# A helical minibinder against an ArsR/SmtB family metalloregulator

Target, Metalloregulator ArsR/SmtB family transcription factor from Actinomycetes: MAMDRLCVSADIAAGVSPAAALFHSLGDETRLRIVQRLSRGEARVVDLTTELGLAQSTVSKHLACLRGCGLVDYRAEGRQSFYALTRPELMDLLASAEHLLAATGHDVTLRPAGEMR

Starting binder, 66 residues: MSEEEREEAKEFLREMMRGNEKLIEALKRFVKENDLSDEEKKEFDEFFRKLYRFQRFLWERYEELS

In silico complex, binder last:
């Protein structure tokens, strides 16, 4: 069984990986994948749908929720909207989680997608 | 923002706050149960500070939407 579903954090909350447990704390796996991608740089909706294999309506819905939470916003450039994480607290936390796991020898890689298998 | 969107954001914030609390507990248990070096303990202490800082943001945002 791959560690690629929302329940990964419950198993890992039993004491195996801080980064996976942190990612569970962000909730919905799809939102987590969007947040992780945006931590690497801004993106348009089409970039997210293409890179994550998600429907446009799904990505737009999650971005609206993340924006309502105050975690993302966008800038307009012509007809395009480029979404980015807005909170240094979240960006610092995500970077620190990967650094901590590298420094302590824990694997920081998370699997995408839910129960495909 | 619509009332439906506000309630959805509040629910997500609650979920994140609960998850952060569980993460903090799991990490404290990990640190307690393992013989970590002083440098490793400092890395965890810094990470805890960032977790608490993020938790404060989540709570403040939740209160704003309430």
């Amino acid at each position: 069984m791959a560690m690629d579903r929302l329940c990964v954090s419950a198993d890992i909350a039993a004491g195996v990986s801080p980064a996976a447990a942190l990612f569970h704390s962000l909730g919905d796996e799809t939102r987590l994948r969007i947040v992780q991608r945006l931590s690497r740089g801004e993106a348009r909706v089409v970039d997210l749908t293409t890179e994550l294999g998600l429907a446009q309506s799904t990505v737009s819905k999650h971005l609206a929720c993340l924006r309502g939470c105050g975690l993302v916003d966008y800038r307009a450039e012509g007809r395009q909207s480029f979404y980015a994480l807005t909170r240094p607290e979240l960006m610092d936390l995500l970077a620190s989680a990967e650094h901590l796991l590298a420094a302590t020898g824990h694997d920081v890689t998370l699997r995408p997608a839910g129960e495909m298998r | 923002m619509s009332e439906e969107e506000r309630e959805e954001a509040k629910e997500f914030l609650r979920e994140m706050m609960r998850g952060n609390e569980k993460l903090i507990e799991a990490l404290k248990r990990f640190v307690k149960e393992n013989d970590l070096s002083d440098e490793e303990k400092k890395e965890f202490d810094e990470f805890f500070r960032k977790l608490y800082r993020f938790q404060r943001f989540l709570w403040e945002r939740y209160e704003e939407l309430s």

Structures and binding outcomes alike are computed here, not measured, and they may be mistaken.

## The start of helix 2: Glu46 and Phe44

Round 1 makes a single change, Glu46Arg, in the binder's second helix. Glu46 has no steady contact with the target, so the change reverses a charge beside the interface rather than within it. The variant ranks lower than the starting design, which stays the best design so far. Arg46 finds no steady partner either, and although the binder's Leu27 now packs against the target's Leu110, that does not make up the loss. The contacts do not explain the result.

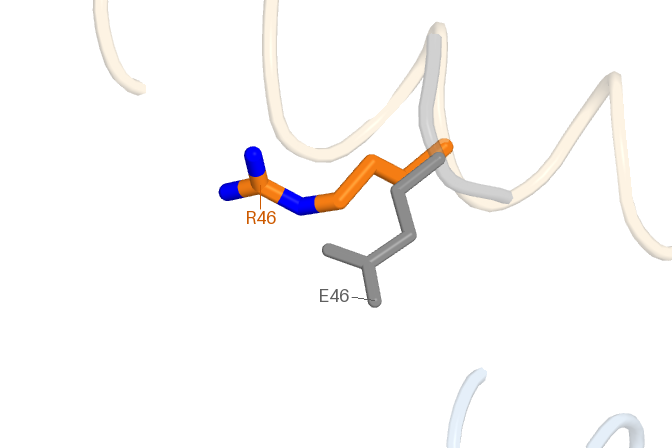
Close-up of Glu46Arg, with the old side chain in gray and the new one in orange; no target residue is close enough to be drawn. These views use one predicted model apiece and draw its polar contacts as dashes; the description keeps to bonds found in a majority of the models.

Round 2 turns to Phe44, also in helix 2, whose ring rests against the target's Leu100 and Thr104. The change is Phe44Tyr, which keeps the ring and adds a hydroxyl. The variant is predicted to bind far worse, and the starting design is kept. The model no longer places the complex with confidence, so Tyr44's own contacts cannot be read. A likely reason is that the added polar group is poorly suited to a largely greasy contact.

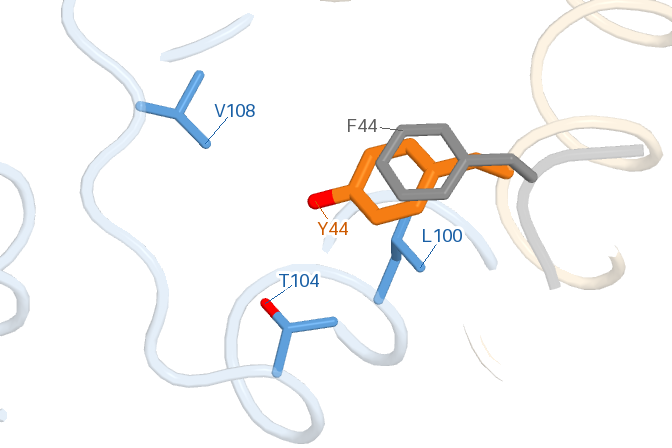
Close-up of Phe44Tyr, with the target's Leu100, Thr104 and Val108.

## The end of helix 1 and its neighbor across the binder

In round 3 the change is Ala26Glu, near the end of the binder's first helix. Ala26 makes no steady contact with the target. Predicted affinity rises, and Glu26 is carried forward. The new side chain only grazes the target's Leu6 and Cys7, while Lys50, over in helix 2, gains a contact with the target's Leu93. Such thin contacts leave the size of the gain largely unexplained.

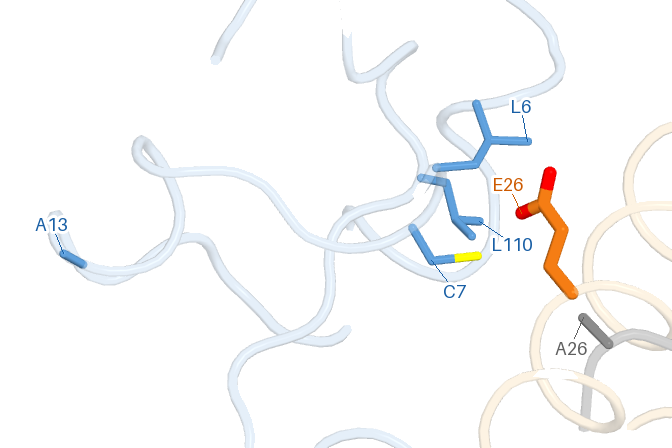
Close-up of Ala26Glu, with the target's Leu6, Cys7, Ala13 and Leu110.

Round 4 makes the change Asp45Ile in helix 2, swapping a charged side chain for a greasy one. Asp45 has no steady contact with the target. The score hardly moves, and the best design so far keeps its aspartate. Ile45 touches nothing steadily either, which fits a position that faces away from the target's surface.

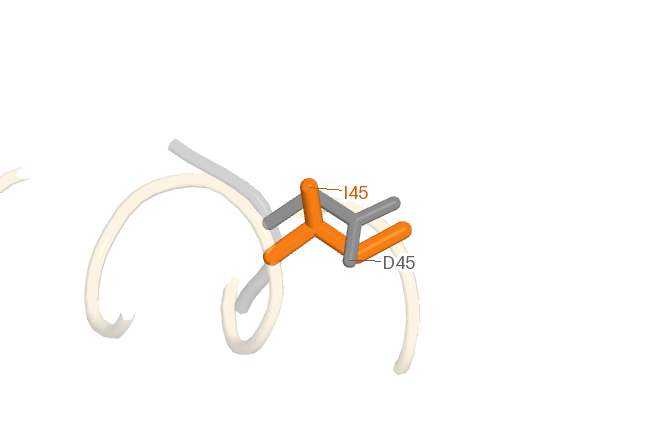
Close-up of Asp45Ile; no target residue is close enough to be drawn.

Round 5 returns to position 26 with Glu26Met, replacing the glutamate that grazes the target's Leu6 and Cys7. The modelled interaction gets weaker, so Glu26 stays. Met26 does pack against the target's Leu110, a fuller contact than glutamate makes, yet the design loses ground. One added greasy contact is evidently not enough here, and the contacts do not show why the charged residue is preferred.

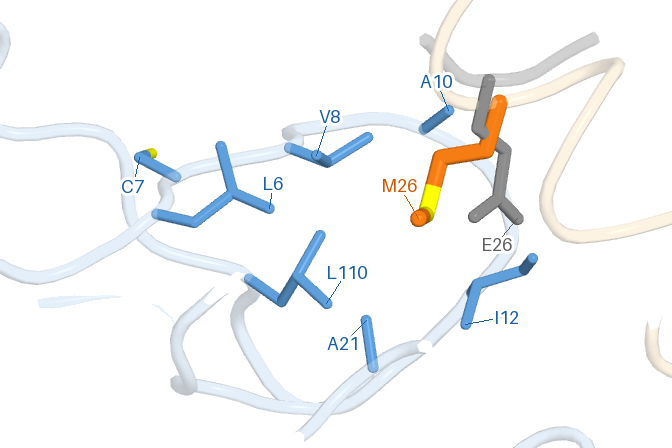
Close-up of Glu26Met, with the target's Leu6, Cys7, Val8, Ala10, Ile12, Ala21 and Leu110.

## The Cys69 contact and the greasy face of helix 2

Round 6 combines three changes: Leu13Phe, Glu15Lys and Arg61Thr. Leu13 packs on the target's Cys69. Glu15 forms a salt bridge with the target's Arg31, and Arg61 packs on Cys69 while its side chain hydrogen-bonds to the backbone of Gly68. The trio is far inferior by the score, and none of it is kept. No reliable pose emerges. Lys15 would set positive charge against Arg31, which may contribute, but the three effects cannot be separated.

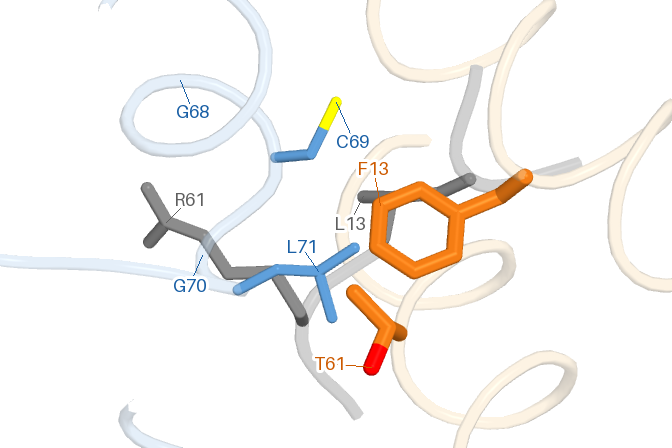
Close-up of Arg61Thr and Leu13Phe, with the target's Gly68, Cys69, Gly70 and Leu71.

Round 7 makes three changes in helix 2: Phe44Tyr again, Phe47Gln and Lys50Asn. Phe47 is a broad greasy contact, covering the target's Leu22, Leu93, Ser96, Ala97 and Leu100. Lys50 lies along Asp92, Leu93 and Ser96. The variant ranks far lower, and the best design so far is unchanged. The model offers no dependable view of the new contacts. Replacing Phe47's ring with a polar amide probably costs nonpolar packing, though Phe44Tyr was already harmful alone and the shares are unknown.

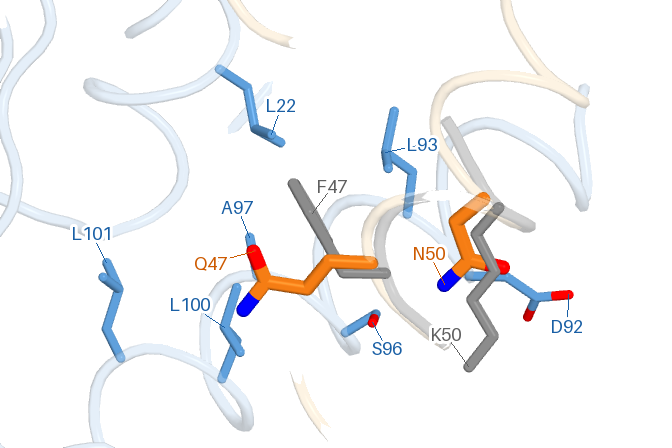
Phe47Gln and Lys50Asn laid onto the earlier design's pose, with the target's Leu22, Asp92, Leu93, Ser96, Ala97, Leu100 and Leu101.

Round 8 brings Lys50Glu, Phe54Arg and Arg61Gln. Lys50 and Arg61 have the contacts already described; Phe54 packs among the target's Leu71, Glu89, Leu90 and Leu93. Predicted affinity falls steeply, and all three original residues remain. Again the complex cannot be placed with confidence. A plausible factor is the charge that Arg54 would bring to a site lined with leucines, but no single change can be blamed.

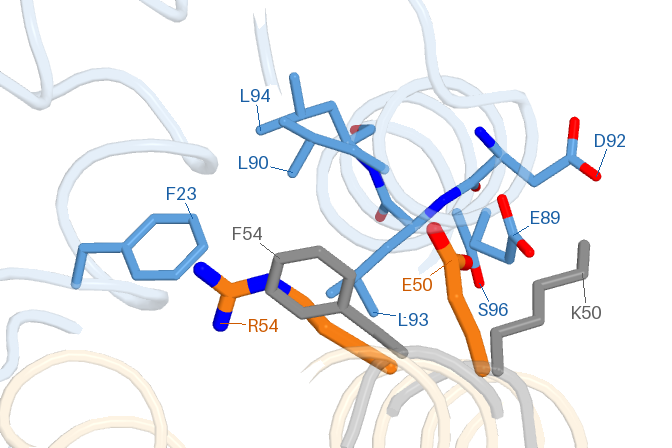
Phe54Arg and Lys50Glu laid onto the earlier design's pose, with the target's Phe23, Glu89, Leu90, Asp92, Leu93, Leu94 and Ser96.

## The Ala103–Thr104 edge

Round 9 makes Glu40Asp, at the beginning of helix 2, where Glu40 packs on the target's Thr104. The change keeps the charge but shortens the side chain. The variant is predicted to bind worse, and Glu40 is retained. Asp40 has no steady contact with the target, most likely because it is too short to reach Thr104.

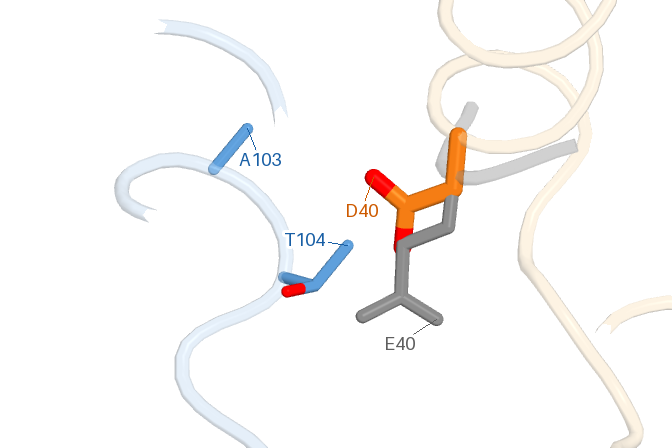
Close-up of Glu40Asp, with the target's Ala103 and Thr104.

Round 10 joins Leu13Phe, Glu26Leu and Glu43Asp. Leu13 sits on the target's Cys69, Glu26 skims Leu6 and Cys7, and Glu43 hydrogen-bonds to His99 and packs on Ala103. The modelled interaction becomes much weaker, so the set is dropped. The new contacts cannot be read with any confidence. The shorter Asp43 may reach His99 less well, but with three changes made at once the cause stays open.

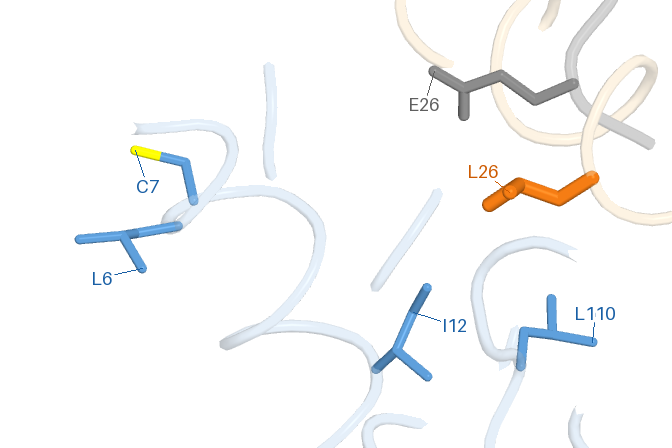
Close-up of Glu26Leu, with the target's Leu6, Cys7, Ile12 and Leu110.

## Charge pairs and the leucine-lined groove

Round 11 makes Glu15Trp, Glu26Leu and Arg53Asn. Two of the old residues form salt bridges with the target: Glu15 with Arg31, and Arg53 with Asp92. Arg53 also packs on Glu89, while Glu26 makes only its light contact. The result is far worse by the score, and nothing is carried forward. The pose is not dependable. Both Trp15 and Asn53 are uncharged, so the loss of two charge pairs is a reasonable suspect, with Glu26Leu a possible contributor.

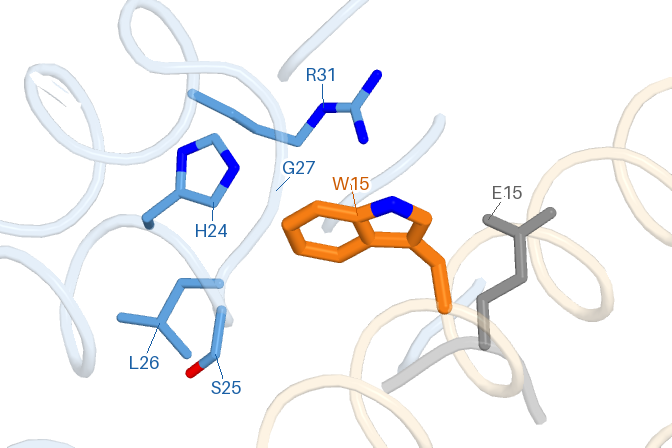
Close-up of Glu15Trp, with the target's His24, Ser25, Leu26, Gly27 and Arg31.

Round 12 combines Leu27Val, Leu51His and Phe54Asp. Leu27 has no steady contact with the target, Leu51 packs on Leu93, and Phe54 fills the site between Leu71, Glu89, Leu90 and Leu93. The variant drops far down the ranking, and the best design so far stands. No trustworthy interface is modelled. Asp54 would place a negative charge among leucines and near the target's Glu89, an unfavorable setting, although the other changes may matter too.

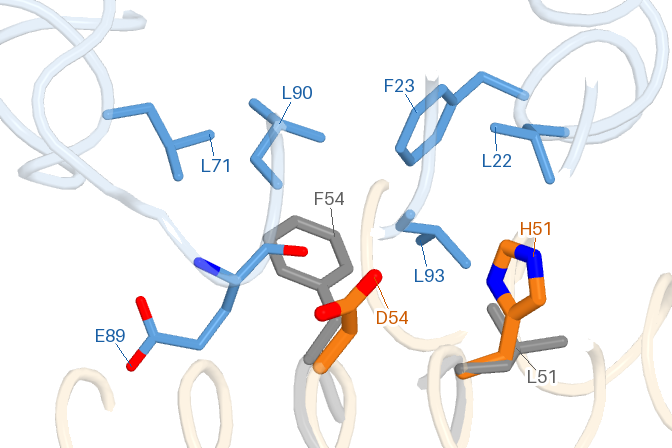
Phe54Asp and Leu51His laid onto the earlier design's pose, with the target's Leu22, Phe23, Leu71, Glu89, Leu90 and Leu93.

Round 13 makes Asn20Ile, Phe54Lys and Phe57Tyr. Asn20 has no steady partner on the target; Phe54 occupies its leucine-lined site, and Phe57 packs on Leu71 and Arg87. The variant is predicted to bind much worse, leaving the design as it was. Its contacts, too, are beyond confident reading. Lys54 would lose the aromatic packing of Phe54, which may be part of the cause, but the trio does not isolate it.

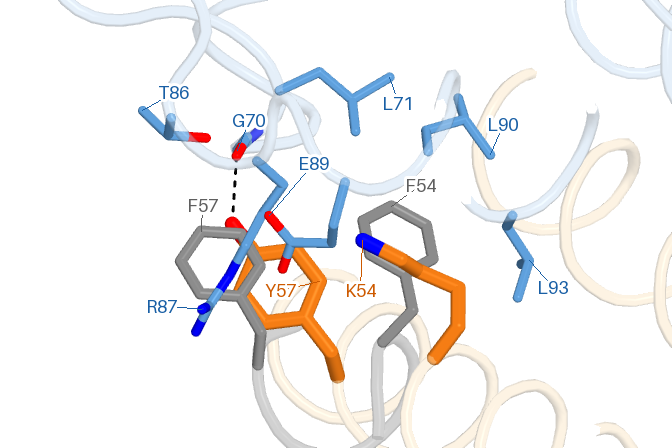
Close-up of Phe54Lys and Phe57Tyr, with the target's Gly70, Leu71, Thr86, Arg87, Glu89, Leu90 and Leu93.

## Positions 21, 40 and 50

In round 14 the changes are Glu21Arg, Glu40Leu and Lys50Ser. Glu21 has no steady contact with the target, Glu40 packs on Thr104, and Lys50 lies against Asp92, Leu93 and Ser96. Together they rank higher, and all three are carried forward. Arg21 still touches nothing steadily. Leu40 now packs on the target's Ala103, and Ser50 keeps Leu93 while gaining a hydrogen bond to Ser96. Glu43's hydrogen bond to His99 is lost. The new nonpolar contact at position 40 may help, but credit belongs to the set.

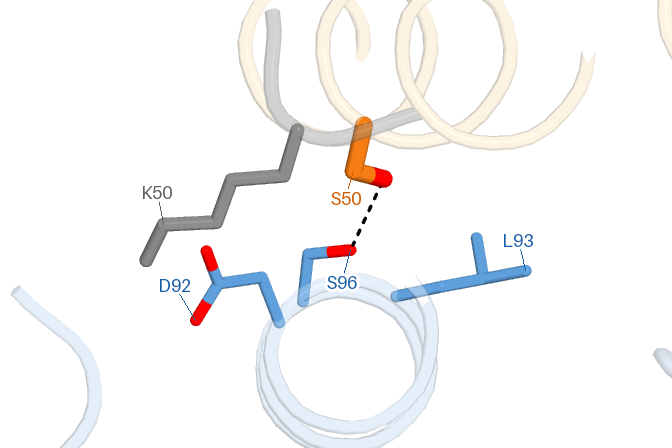
Close-up of Lys50Ser, with the target's Asp92, Leu93 and Ser96.

## Helix 1 against the target

Round 15 makes Gly19Ala, in the middle of helix 1, where Gly19 just brushes the target's Ser25. Predicted affinity is essentially unchanged, so glycine stays. Ala19 packs on Leu26, and the binder's Asn20 and Leu23 both settle against Leu22. These extra contacts bring no predicted benefit, and the model does not show what offsets them.

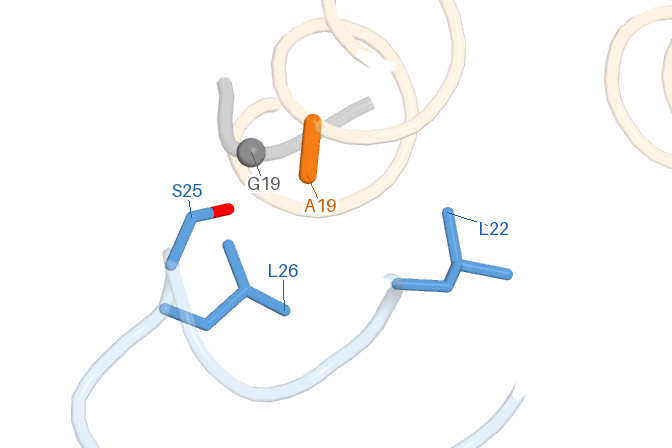
Close-up of Gly19Ala, with the target's Leu22, Ser25 and Leu26.

Round 16 makes Ala9Met, near the start of helix 1. Ala9 packs on the target's Gly68. The variant ranks lower, and Ala9 is kept. Met9 holds Gly68 and adds Cys65, and the binder's Phe47 gains Ala21, but the binder's Met1 lets go of Gly68. The bulkier side chain may crowd this close contact and displace Met1.

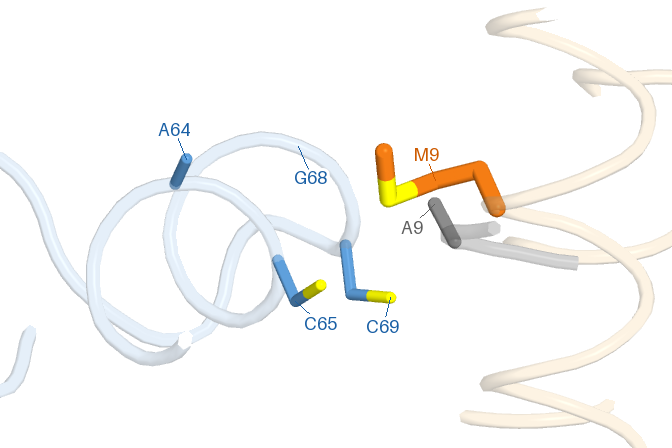
Close-up of Ala9Met, with the target's Ala64, Cys65, Gly68 and Cys69.

Round 17 joins Leu13Phe, Leu23Glu and Leu51Ala. Leu13 packs on the target's Cys69, Leu23 lightly touches Leu22 and Ser25, and Leu51 packs on Leu93. The combination is far inferior by the score and is not adopted. Here the contacts can be read: Phe13 still meets Cys69, Glu23 packs on Leu22, and Ala51 hardly reaches Leu93. The binder also shifts, with Phe12 gaining Leu71 while Met1 loses Gly68, Phe54 loses Leu71 and Arg61 loses Cys69. Less greasy surface at position 51 may contribute, but the changes are not separable.

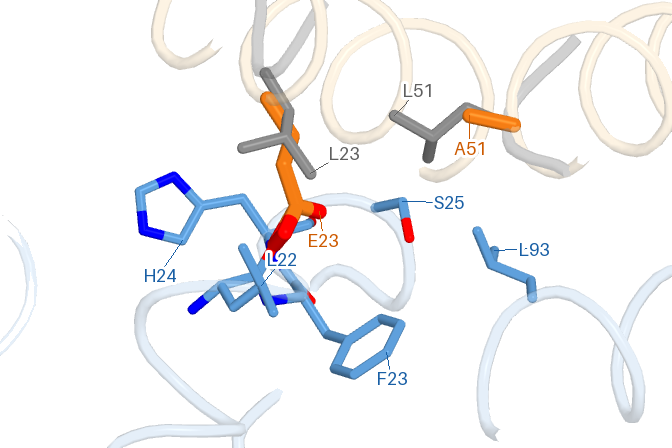
Close-up of Leu23Glu and Leu51Ala, with the target's Leu22, Phe23, His24, Ser25 and Leu93.

## The assembled interface

The best design overall is the one from round 14. It carries Ala26Glu, Glu21Arg, Glu40Leu and Lys50Ser, and is predicted to bind far better than the starting design.

Best design: MSEEEREEAKEFLREMMRGNRKLIEELKRFVKENDLSDELKKEFDEFFRSLYRFQRFLWERYEELS

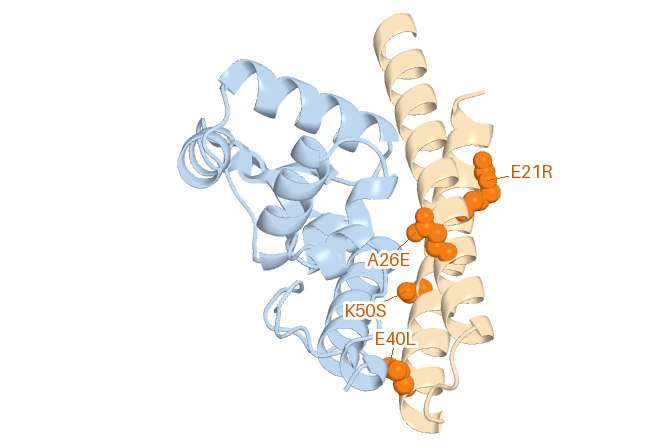
The whole final complex, with the target in pale blue, the binder in pale orange, and the side chains that differ from the start as orange spheres.

## What this target wants from a binder

The predictions favor a greasy, aromatic face on helix 2. Phe44 meets the target's Leu100; Phe47 spans Leu22, Leu93, Ser96, Ala97 and Leu100; Phe54 and Phe57 cover the region around Leu71, Leu90 and Leu93. Phe44 has the clearest support, since tyrosine alone is strongly disfavored. At Phe54, arginine, aspartate and lysine all appear in much weaker variants, always with other changes, so avoiding charge there is sensible but not proven.

Helix 1 favors a close fit. Small Ala9 suits the surface at Gly68 better than methionine does, and Leu13 is best left alone: phenylalanine appears there only in poor combinations. Position 26 favors glutamate over alanine or methionine, for reasons the contacts do not reveal.

At the edges, side-chain length and polarity matter. Position 40 should reach the target: aspartate falls short, while leucine packs on Ala103 within a favorable set. Serine at 50, from that same set, can hydrogen-bond to Ser96. Arg53 pairs with Asp92, and Arg61 holds the Gly68–Cys69 turn; replacing either is unpromising, though untested alone. Finally, extra contacts are no guarantee of a better prediction, as Met26, Ala19 and Met9 all show.